Interviewer: The target is phosphoribosylformylglycinamidine synthase subunit PurS, from an unclassified Synechococcus.

Target sequence: MPRYQARVLVNLRPSVLDPAGEATRAAAARLGVDGVTRLRIGKAVELELEAPDEAEARRRLELLSDRLLANPVIENWSLELQES

Starting nanobody, numbered sequentially along the chain: AVQLQASGGGFVQPGGSLRLSCAASGFTFSDYVMGWFRQAPGKEREFVSAIRYSGGDAYYADSVKGRFTISRDNSKNTVYLQMNSLRAEDTATYYCAASTPGNIYYFEEEDVKYWGQGTQVTVSS

Modelled complex:
């Protein structure tokens, strides 16, 4: 059965406050890293799965991302997929 | 060079049907959520529909739900909009759009990476 490697990038929607991102932005300025005007923190979820084809792999990863990996009210996500 | 080429628009009577197509090139089509927006004269562009990467999940504006069906064929790099039971208020230029975020419930114009040039749909008796 074909094997796939996937990365799901989960970020807060732009309209949602990101206190960790703001704290990190402020810390960067104190470190002397100038010019960071916006900083947003998210997560990368990396996984492997077996599926009969790419279309089915995408369907399963869409279900997983929408129902488990992200909160669709406050977060968005994107998918990177390649066959191993 | 990225291209989104929309076609299938035209003149149709109320109650009629049209099928729009949008052929894509220059990017990996299956990595994008595809959608349709429309803009009537004198109005702001509005969301119509979006479909996830695999084609399994679709989302519709309330004004078109039950009448329009979005679909995609990743082997042909094409997204479609089947428009049934057309009304005068559906008259607009229809634009296809490509975006990467998978949360189609918030398909935002600011997230659109590539826009098509549009195809005109006119519904009049």
């Amino acid at each position: 059965m074909p094997r796939y490697q996937a990365r799901v990038l989960v970020n807060l929607r732009p309209s949602v406050l990101d206190p960790a991102g703001e704290a990190t932005r402020a810390a960067a300025a104190r470190l002397g890293v100038d010019g960071v005007t916006r900083l947003r923190i998210g997560k990368a979820v990396e996984l492997e799965l077996e599926a009969p084809d790419e279309a089915e792999a995408r369907r399963r990863l869409e279900l997983l991302s929408d129902r488990l990996l992200a909160n669709p009210v406050i977060e968005n996500w994107s998918l990177e997929l390649q066959e191993s | 060079a990225v291209q989104l080429q929309a076609s299938g628009g035209g003149f149709v009577q109320p109650g009629g049907s049209l099928r729009l197509s949008c052929a894509a090139s220059g990017f990996t089509f299956s990595d994008y959520v595809m959608g349709w927006f429309r803009q009537a004269p004198g109005k702001e562009r509005e969301f119509v529909s979006a479909i996830r990467y695999s084609g399994g999940d679709a989302y519709y504006a309330d004004s078109v739900k039950g009448r329009f069906t979005i679909s995609r064929d990743n082997s042909k790099n094409t997204v479609y909009l089947q428009m049934n039971s057309l009304r005068a208020e559906d008259t607009a230029t229809y634009y296809c759009a490509a975006s990467t975020p998978g949360n189609i419930y918030y398909f935002e114009e600011e997230d659109v990476k590539y826009w098509g040039q549009g195809t005109q749909v006119t519904v009049s008796s």

All structures and binding changes here are computed predictions, unconfirmed by measurement.

The binder's Y106, in CDR3, rests against the target's R13. Does Y106→L strengthen predicted binding?

Designer: No, predicted binding gets weaker. The mutant has no reliable pose, so I can only infer that leucine is a poor substitute for a broad aromatic ring lying against arginine.

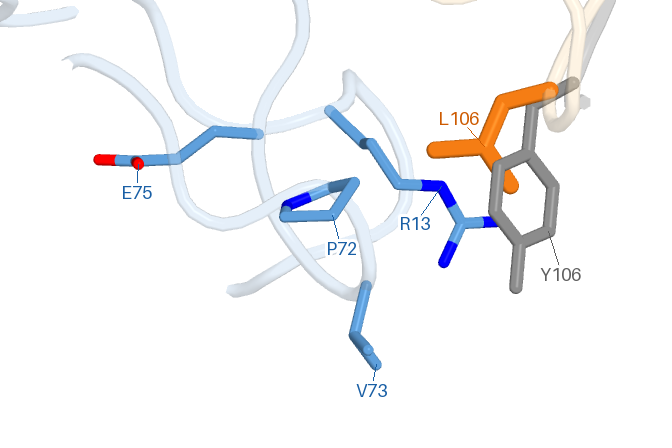
Y106→L near target R13, P72, V73 and E75, with the old side chain gray, the new one orange and target residues blue. These views use one predicted model apiece and draw its polar contacts as dashes; the discussion ignores those that don't recur across predictions.

Interviewer: In CDR2, S54 touches target R58 and R59 and hydrogen-bonds to E62. In CDR3, G102 pairs backbone to backbone with target W77. Do S54→T and G102→S together push predicted affinity up or down?

Designer: Down, and by a lot, with no dependable pose. Both replacements add bulk where the backbone makes hydrogen bonds, so crowding is plausible, but I can't assign it to either.

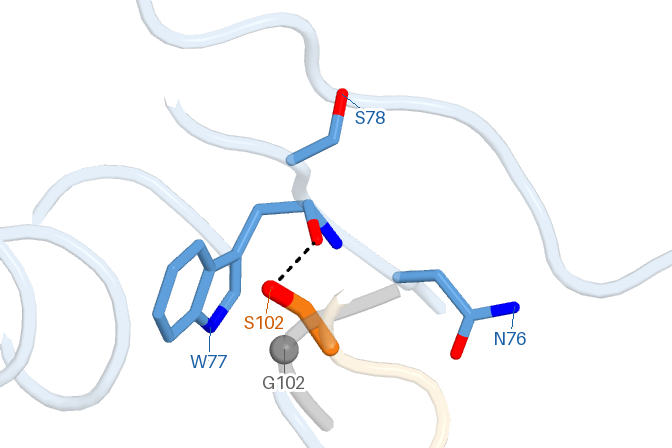
G102→S beside target N76, W77 and S78.

Interviewer: T100 in CDR3 only grazes target W77 and S78. How would you describe the impact of T100→L?

Designer: Negative, the prediction says. No trustworthy pose shows why, but a larger hydrophobic side chain apparently isn't enough here.

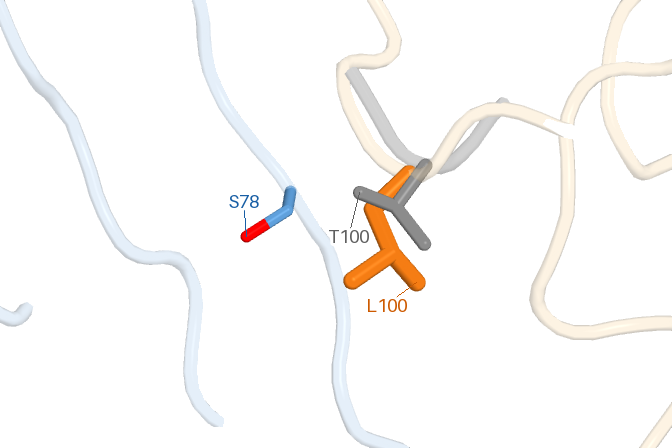
T100→L beside target S78.

Interviewer: N103 in CDR3 hydrogen-bonds to the target backbone at P72 and E75, lies against P72 and N76, and bonds to N76 through its own backbone. Would the N103→F mutant bind more weakly than the starting design, or more strongly?

Designer: Far more weakly, by prediction. Its placement is uncertain, but a phenyl ring cannot supply the amide's hydrogen bonds, which probably matters.

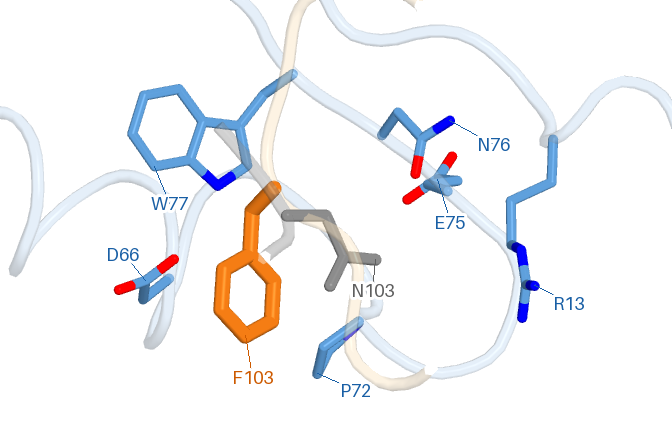
N103→F among target R13, D66, P72, E75, N76 and W77.

Interviewer: Also in CDR3, P101 sits against target N76, and E110 just brushes target P14. Do P101→E and E110→D strengthen binding?

Designer: Yes, predicted binding strengthens, and both carry forward in the best design so far. E101 still touches N76, D110 has no stable target contact, and the binder's D111 gains a hydrogen bond to N76. Removing proline may let the loop settle differently, though neither replacement can take the credit alone.

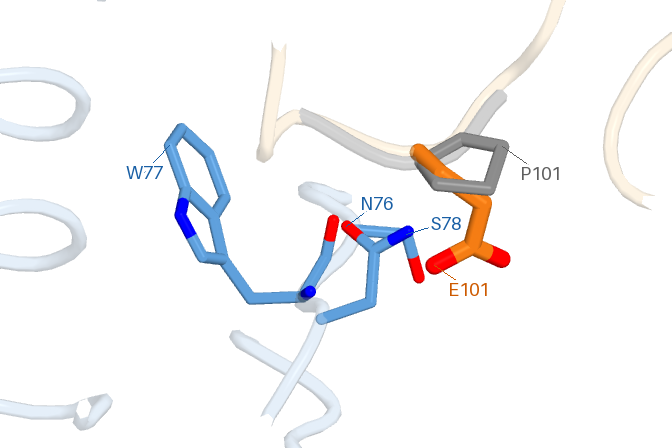
P101→E beside target N76, W77 and S78.

Interviewer: Now E101 contacts target N76, and Y106 contacts target R13 and V73. I'd welcome your opinion on whether E101→R with Y106→Q moves affinity up or down.

Designer: Sharply down in the prediction, with no convincing pose. Losing the ring fits the earlier leucine result, but the charge reversal at 101 could contribute too.

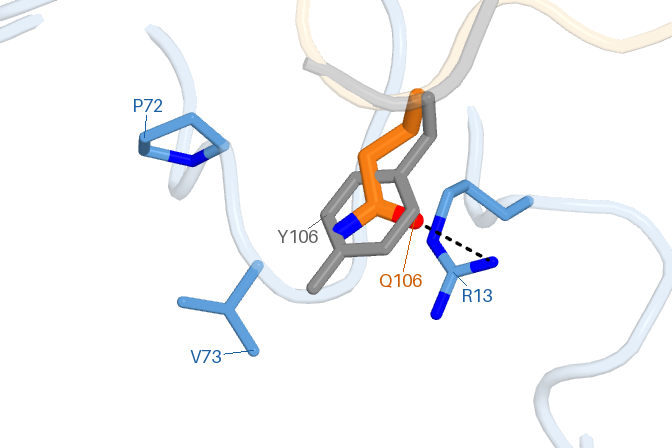
Y106→Q beside target R13, P72 and V73.

Interviewer: The binder's N103 still holds the target backbone at P72 and E75. What impact does N103→T have?

Designer: A negative one on predicted binding. Threonine only skims target E75, N76 and W77. Elsewhere, the binder's R52 loses its packing against D66 and W77, and G102 its bond to N76, although S30 and Y53 gain hydrogen bonds. Since phenylalanine also does poorly, the site seems to need asparagine's particular reach and amide group.

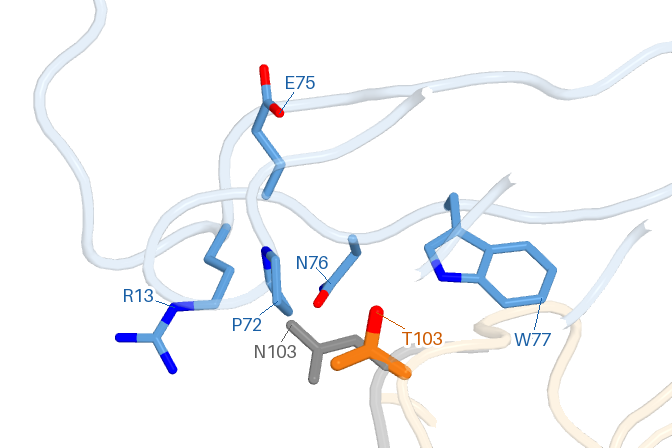
N103→T among target R13, P72, E75, N76 and W77.

Interviewer: S30 in CDR1 bonds through its backbone to target R58, while Y106 leans on target R13 and V73. Would a mutant with S30→W and Y106→V bind more weakly than the best design so far, or more strongly?

Designer: Much more weakly, as computed, and the pose is unresolved. Tryptophan may crowd the target helix, and valine may cover too little of the tyrosine's patch. This pair doesn't separate those effects.

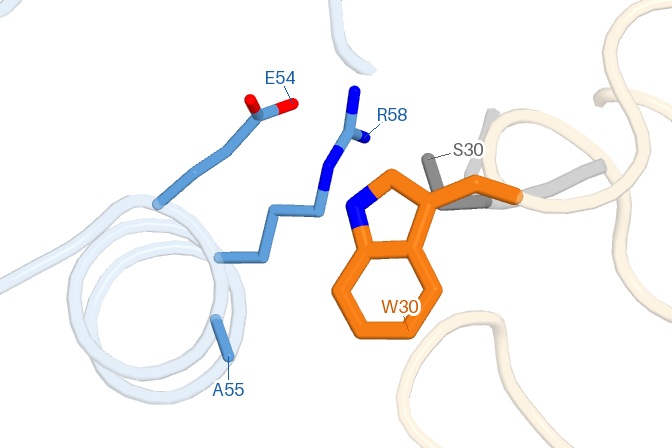
S30→W beside target E54, A55 and R58.

Interviewer: Y53 in CDR2 nestles against target E62, W77 and L79, with a backbone hydrogen bond to E62. T100 hardly reaches target W77, S78 and L79. Do Y53→W and T100→R strengthen binding?

Designer: No, modelled binding weakens. R100 bonds to the backbone of target L79, and the binder's Y106 and E108 gain contacts, but W53 only grazes R58 and E62. The binder also loses backbone bonds from S30 to R58 and from S54 to E62. The larger ring may unseat CDR2, though this mutant alone can't establish that.

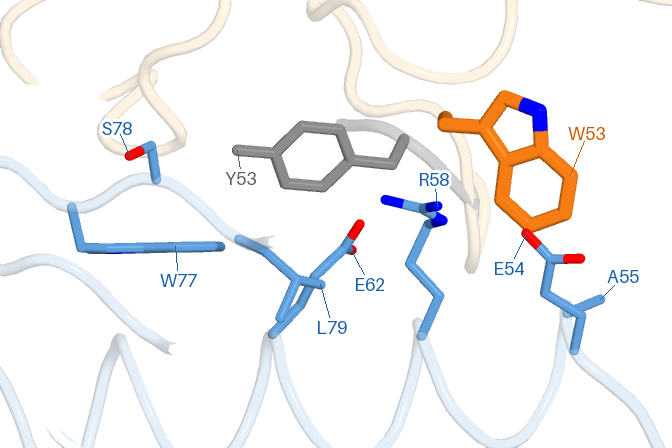
Y53→W among target E54, A55, R58, E62, W77, S78 and L79.

Interviewer: In the best design so far, Y106 touches target V73 as well as R13. Does Y106→L push affinity up or down in this setting?

Designer: Far down, according to the prediction. Leucine keeps R13 but loses V73. The binder's N103 and Y105 also stop packing against target P72, and Y105 loses a hydrogen bond to target D66. I infer that the tyrosine helps seat this whole stretch of CDR3.

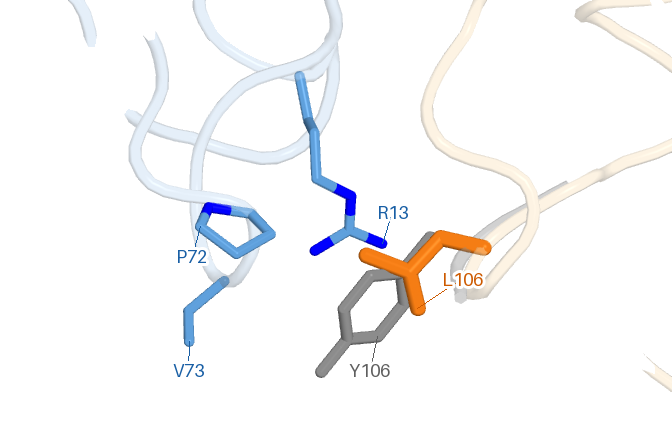
Y106→L beside target R13, P72 and V73.

Interviewer: G102 uses its backbone to hydrogen-bond with target N76 and W77. How would you describe the impact of G102→R?

Designer: Strongly negative in the prediction, with no credible pose. Glycine probably allows a close approach to the target strand, or a backbone shape, that arginine disfavors.

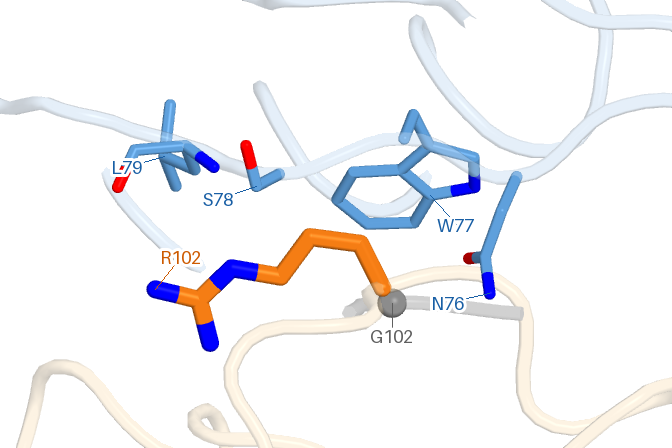
G102→R laid onto the earlier design's pose, with target N76, W77, S78 and L79.

Interviewer: Would G102→L, putting an uncharged side chain at that same backbone contact, give weaker or stronger binding?

Designer: Much weaker binding is predicted, again without a reliable pose. That suggests the difficulty lies in giving up glycine, whatever the new residue's charge.

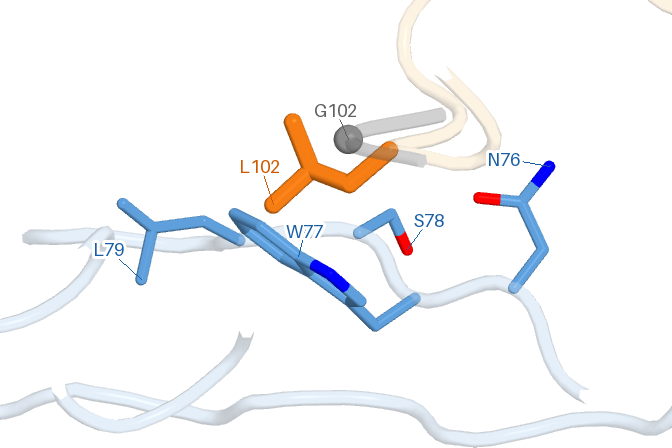
G102→L laid onto the earlier design's pose, with target N76, W77, S78 and L79.

Interviewer: Y53 lies against target E62, W77 and L79, and E101 against target N76. Do Y53→W and E101→N strengthen binding?

Designer: No, binding is expected to weaken. N101 adds hydrogen bonds to N76 and the W77 backbone. W53 still touches E62 and W77, but lacks the L79 contact and the backbone bond to E62, and the binder's S30 and S54 lose helix contacts. Tryptophan has now appeared in two unfavorable pairs, which makes it the likelier cause.

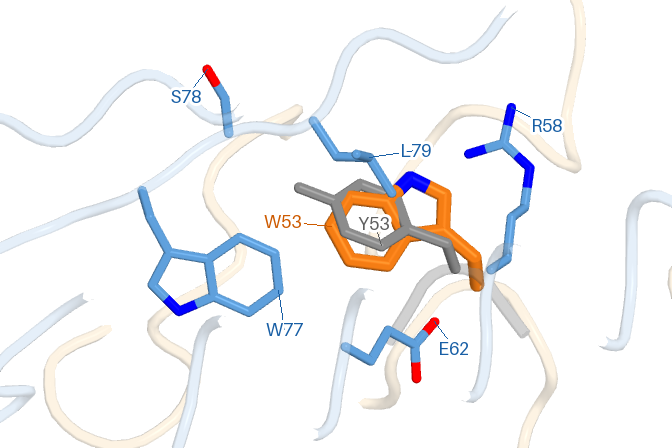
Y53→W among target R58, E62, W77, S78 and L79.

Interviewer: D31 in CDR1 forms a salt bridge with target R58. In your opinion, does D31→L send affinity up or down?

Designer: Down, as modelled. Leucine scarcely meets R58. Despite some new contacts elsewhere, the binder's S30 and Y53 lose their backbone bonds to R58 and E62. The charge pair probably helps hold both loops against the helix.

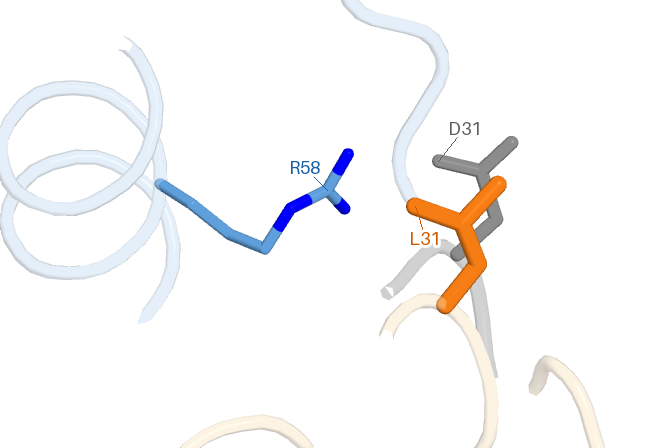
D31→L beside target R58.

Interviewer: T100 makes only glancing contact with target W77, S78 and L79. What is the impact of T100→R by itself?

Designer: Positive, the prediction says, so R100 joins the best design so far. It hydrogen-bonds to the backbone of target L79. Arginine offers length and a hydrogen-bonding tip, a combination that threonine and leucine lack, which may explain the gain. This also points to Y53→W as the liability when the two were paired.

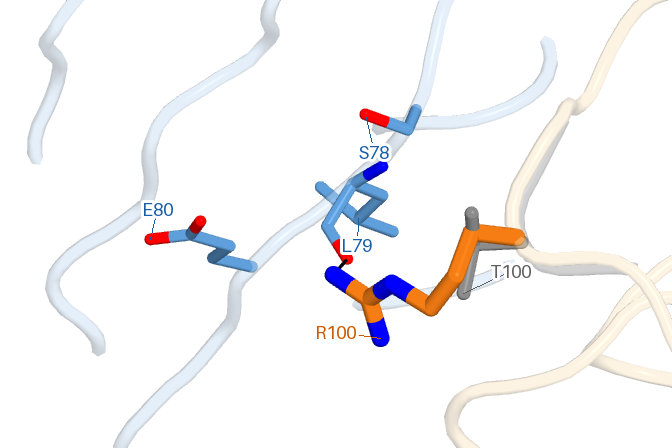
T100→R beside target S78, L79 and E80.

Interviewer: With R100 in place, G102 retains its backbone bonds to target N76 and W77. Would the G102→Y mutant bind more weakly or more strongly?

Designer: Far more weakly, by prediction. Tyrosine keeps the W77 backbone bond and rests against that residue, while the binder's N103 and I104 gain contacts. But its own bond to N76 goes, as does packing by binder R52 on D66 and W77 and by Y53 on L79. Making room for a side chain here seems to cost CDR2 part of its grip.

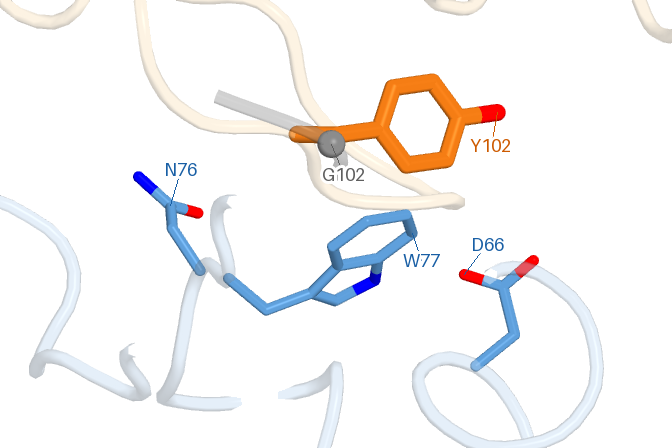
G102→Y beside target D66, N76 and W77.

Interviewer: S30 meets target R58 through a backbone hydrogen bond. Does S30→F strengthen binding?

Designer: No, computed binding gets weaker. Phenylalanine trades that bond for packing against target A55 and R58. The binder's Y53 loses its backbone bond to E62, and S54 its contact with R59. A bulky ring may displace neighboring CDR2, which would also fit the mutant containing S30→W.

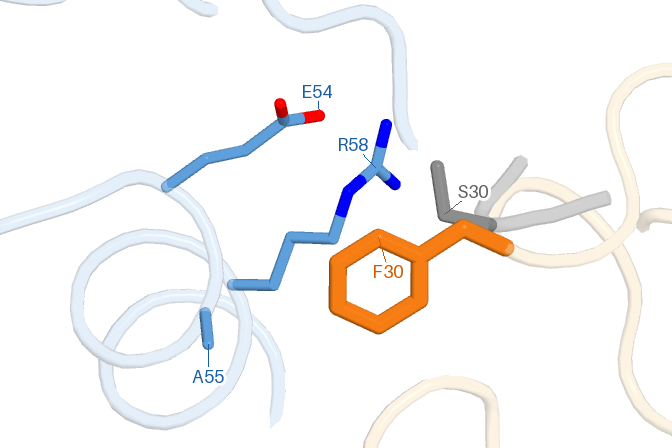
S30→F beside target E54, A55 and R58.

Interviewer: E101 rests on target N76 without hydrogen-bonding to it. Does E101→N alone push affinity up or down?

Designer: Up, in the prediction, and the replacement is kept. N101 both touches N76 and hydrogen-bonds to it. The binder's N103 gains a side-chain bond to N76, and S54 packs against R58. In exchange, G102 and N103 lose their backbone bonds to N76, and Y105 its bond to D66. A short, neutral amide seems a better partner for the target's asparagine than glutamate is.

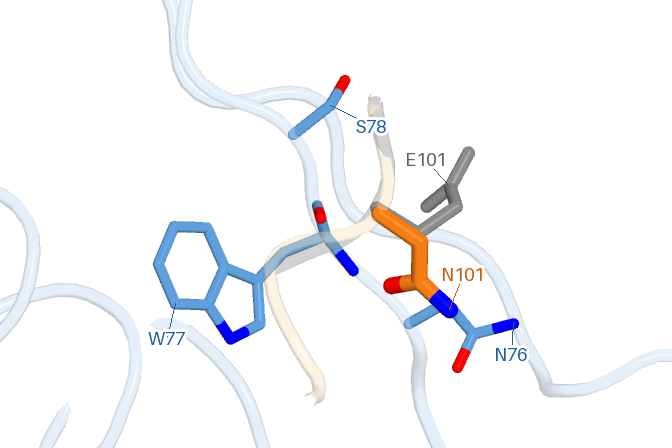
E101→N beside target N76, W77 and S78.

Interviewer: Which design comes out best overall?

Designer: The one that differs from the start by T100→R, P101→N and E110→D. It is predicted to bind far better than the starting design, and its interface is modelled with confidence. E110→D never appears as a lone replacement, so its contribution is unknown.

Its sequence is: AVQLQASGGGFVQPGGSLRLSCAASGFTFSDYVMGWFRQAPGKEREFVSAIRYSGGDAYYADSVKGRFTISRDNSKNTVYLQMNSLRAEDTATYYCAASRNGNIYYFEEDDVKYWGQGTQVTVSS

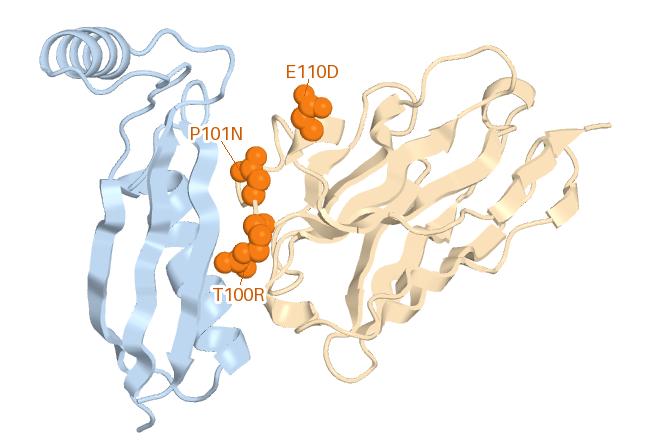
The whole final complex, with the target pale blue, the binder pale orange and side chains that differ from the start as orange spheres.

Interviewer: What does this target want from a binder?

Designer: Along the target strand from E75 to L79, the predictions favor well-placed hydrogen bonds from CDR3. That means a long donor, arginine, at binder position 100, asparagine at 101 facing N76, glycine at 102 pairing with the W77 backbone, and asparagine at 103 reaching the backbone of P72 and E75. Beside these, tyrosines at 105 and 106 cover target P72, R13 and V73.

On the helix, they favor a small polar residue at binder position 30, an acid at 31 for target R58, and tyrosine at 53 against E62, W77 and L79. The binder's R52 pairs with target D66 and its S54 bonds to E62, although neither is varied alone.

The predictions argue against replacing the binder's G102, putting large rings at 30 or tryptophan at 53, and giving up the charge at 31, the amide at 103 or the ring at 106. Extra bulk can create local contacts while costing others across the interface, so the favored side chains are those that add a hydrogen bond and leave the neighboring loops seated.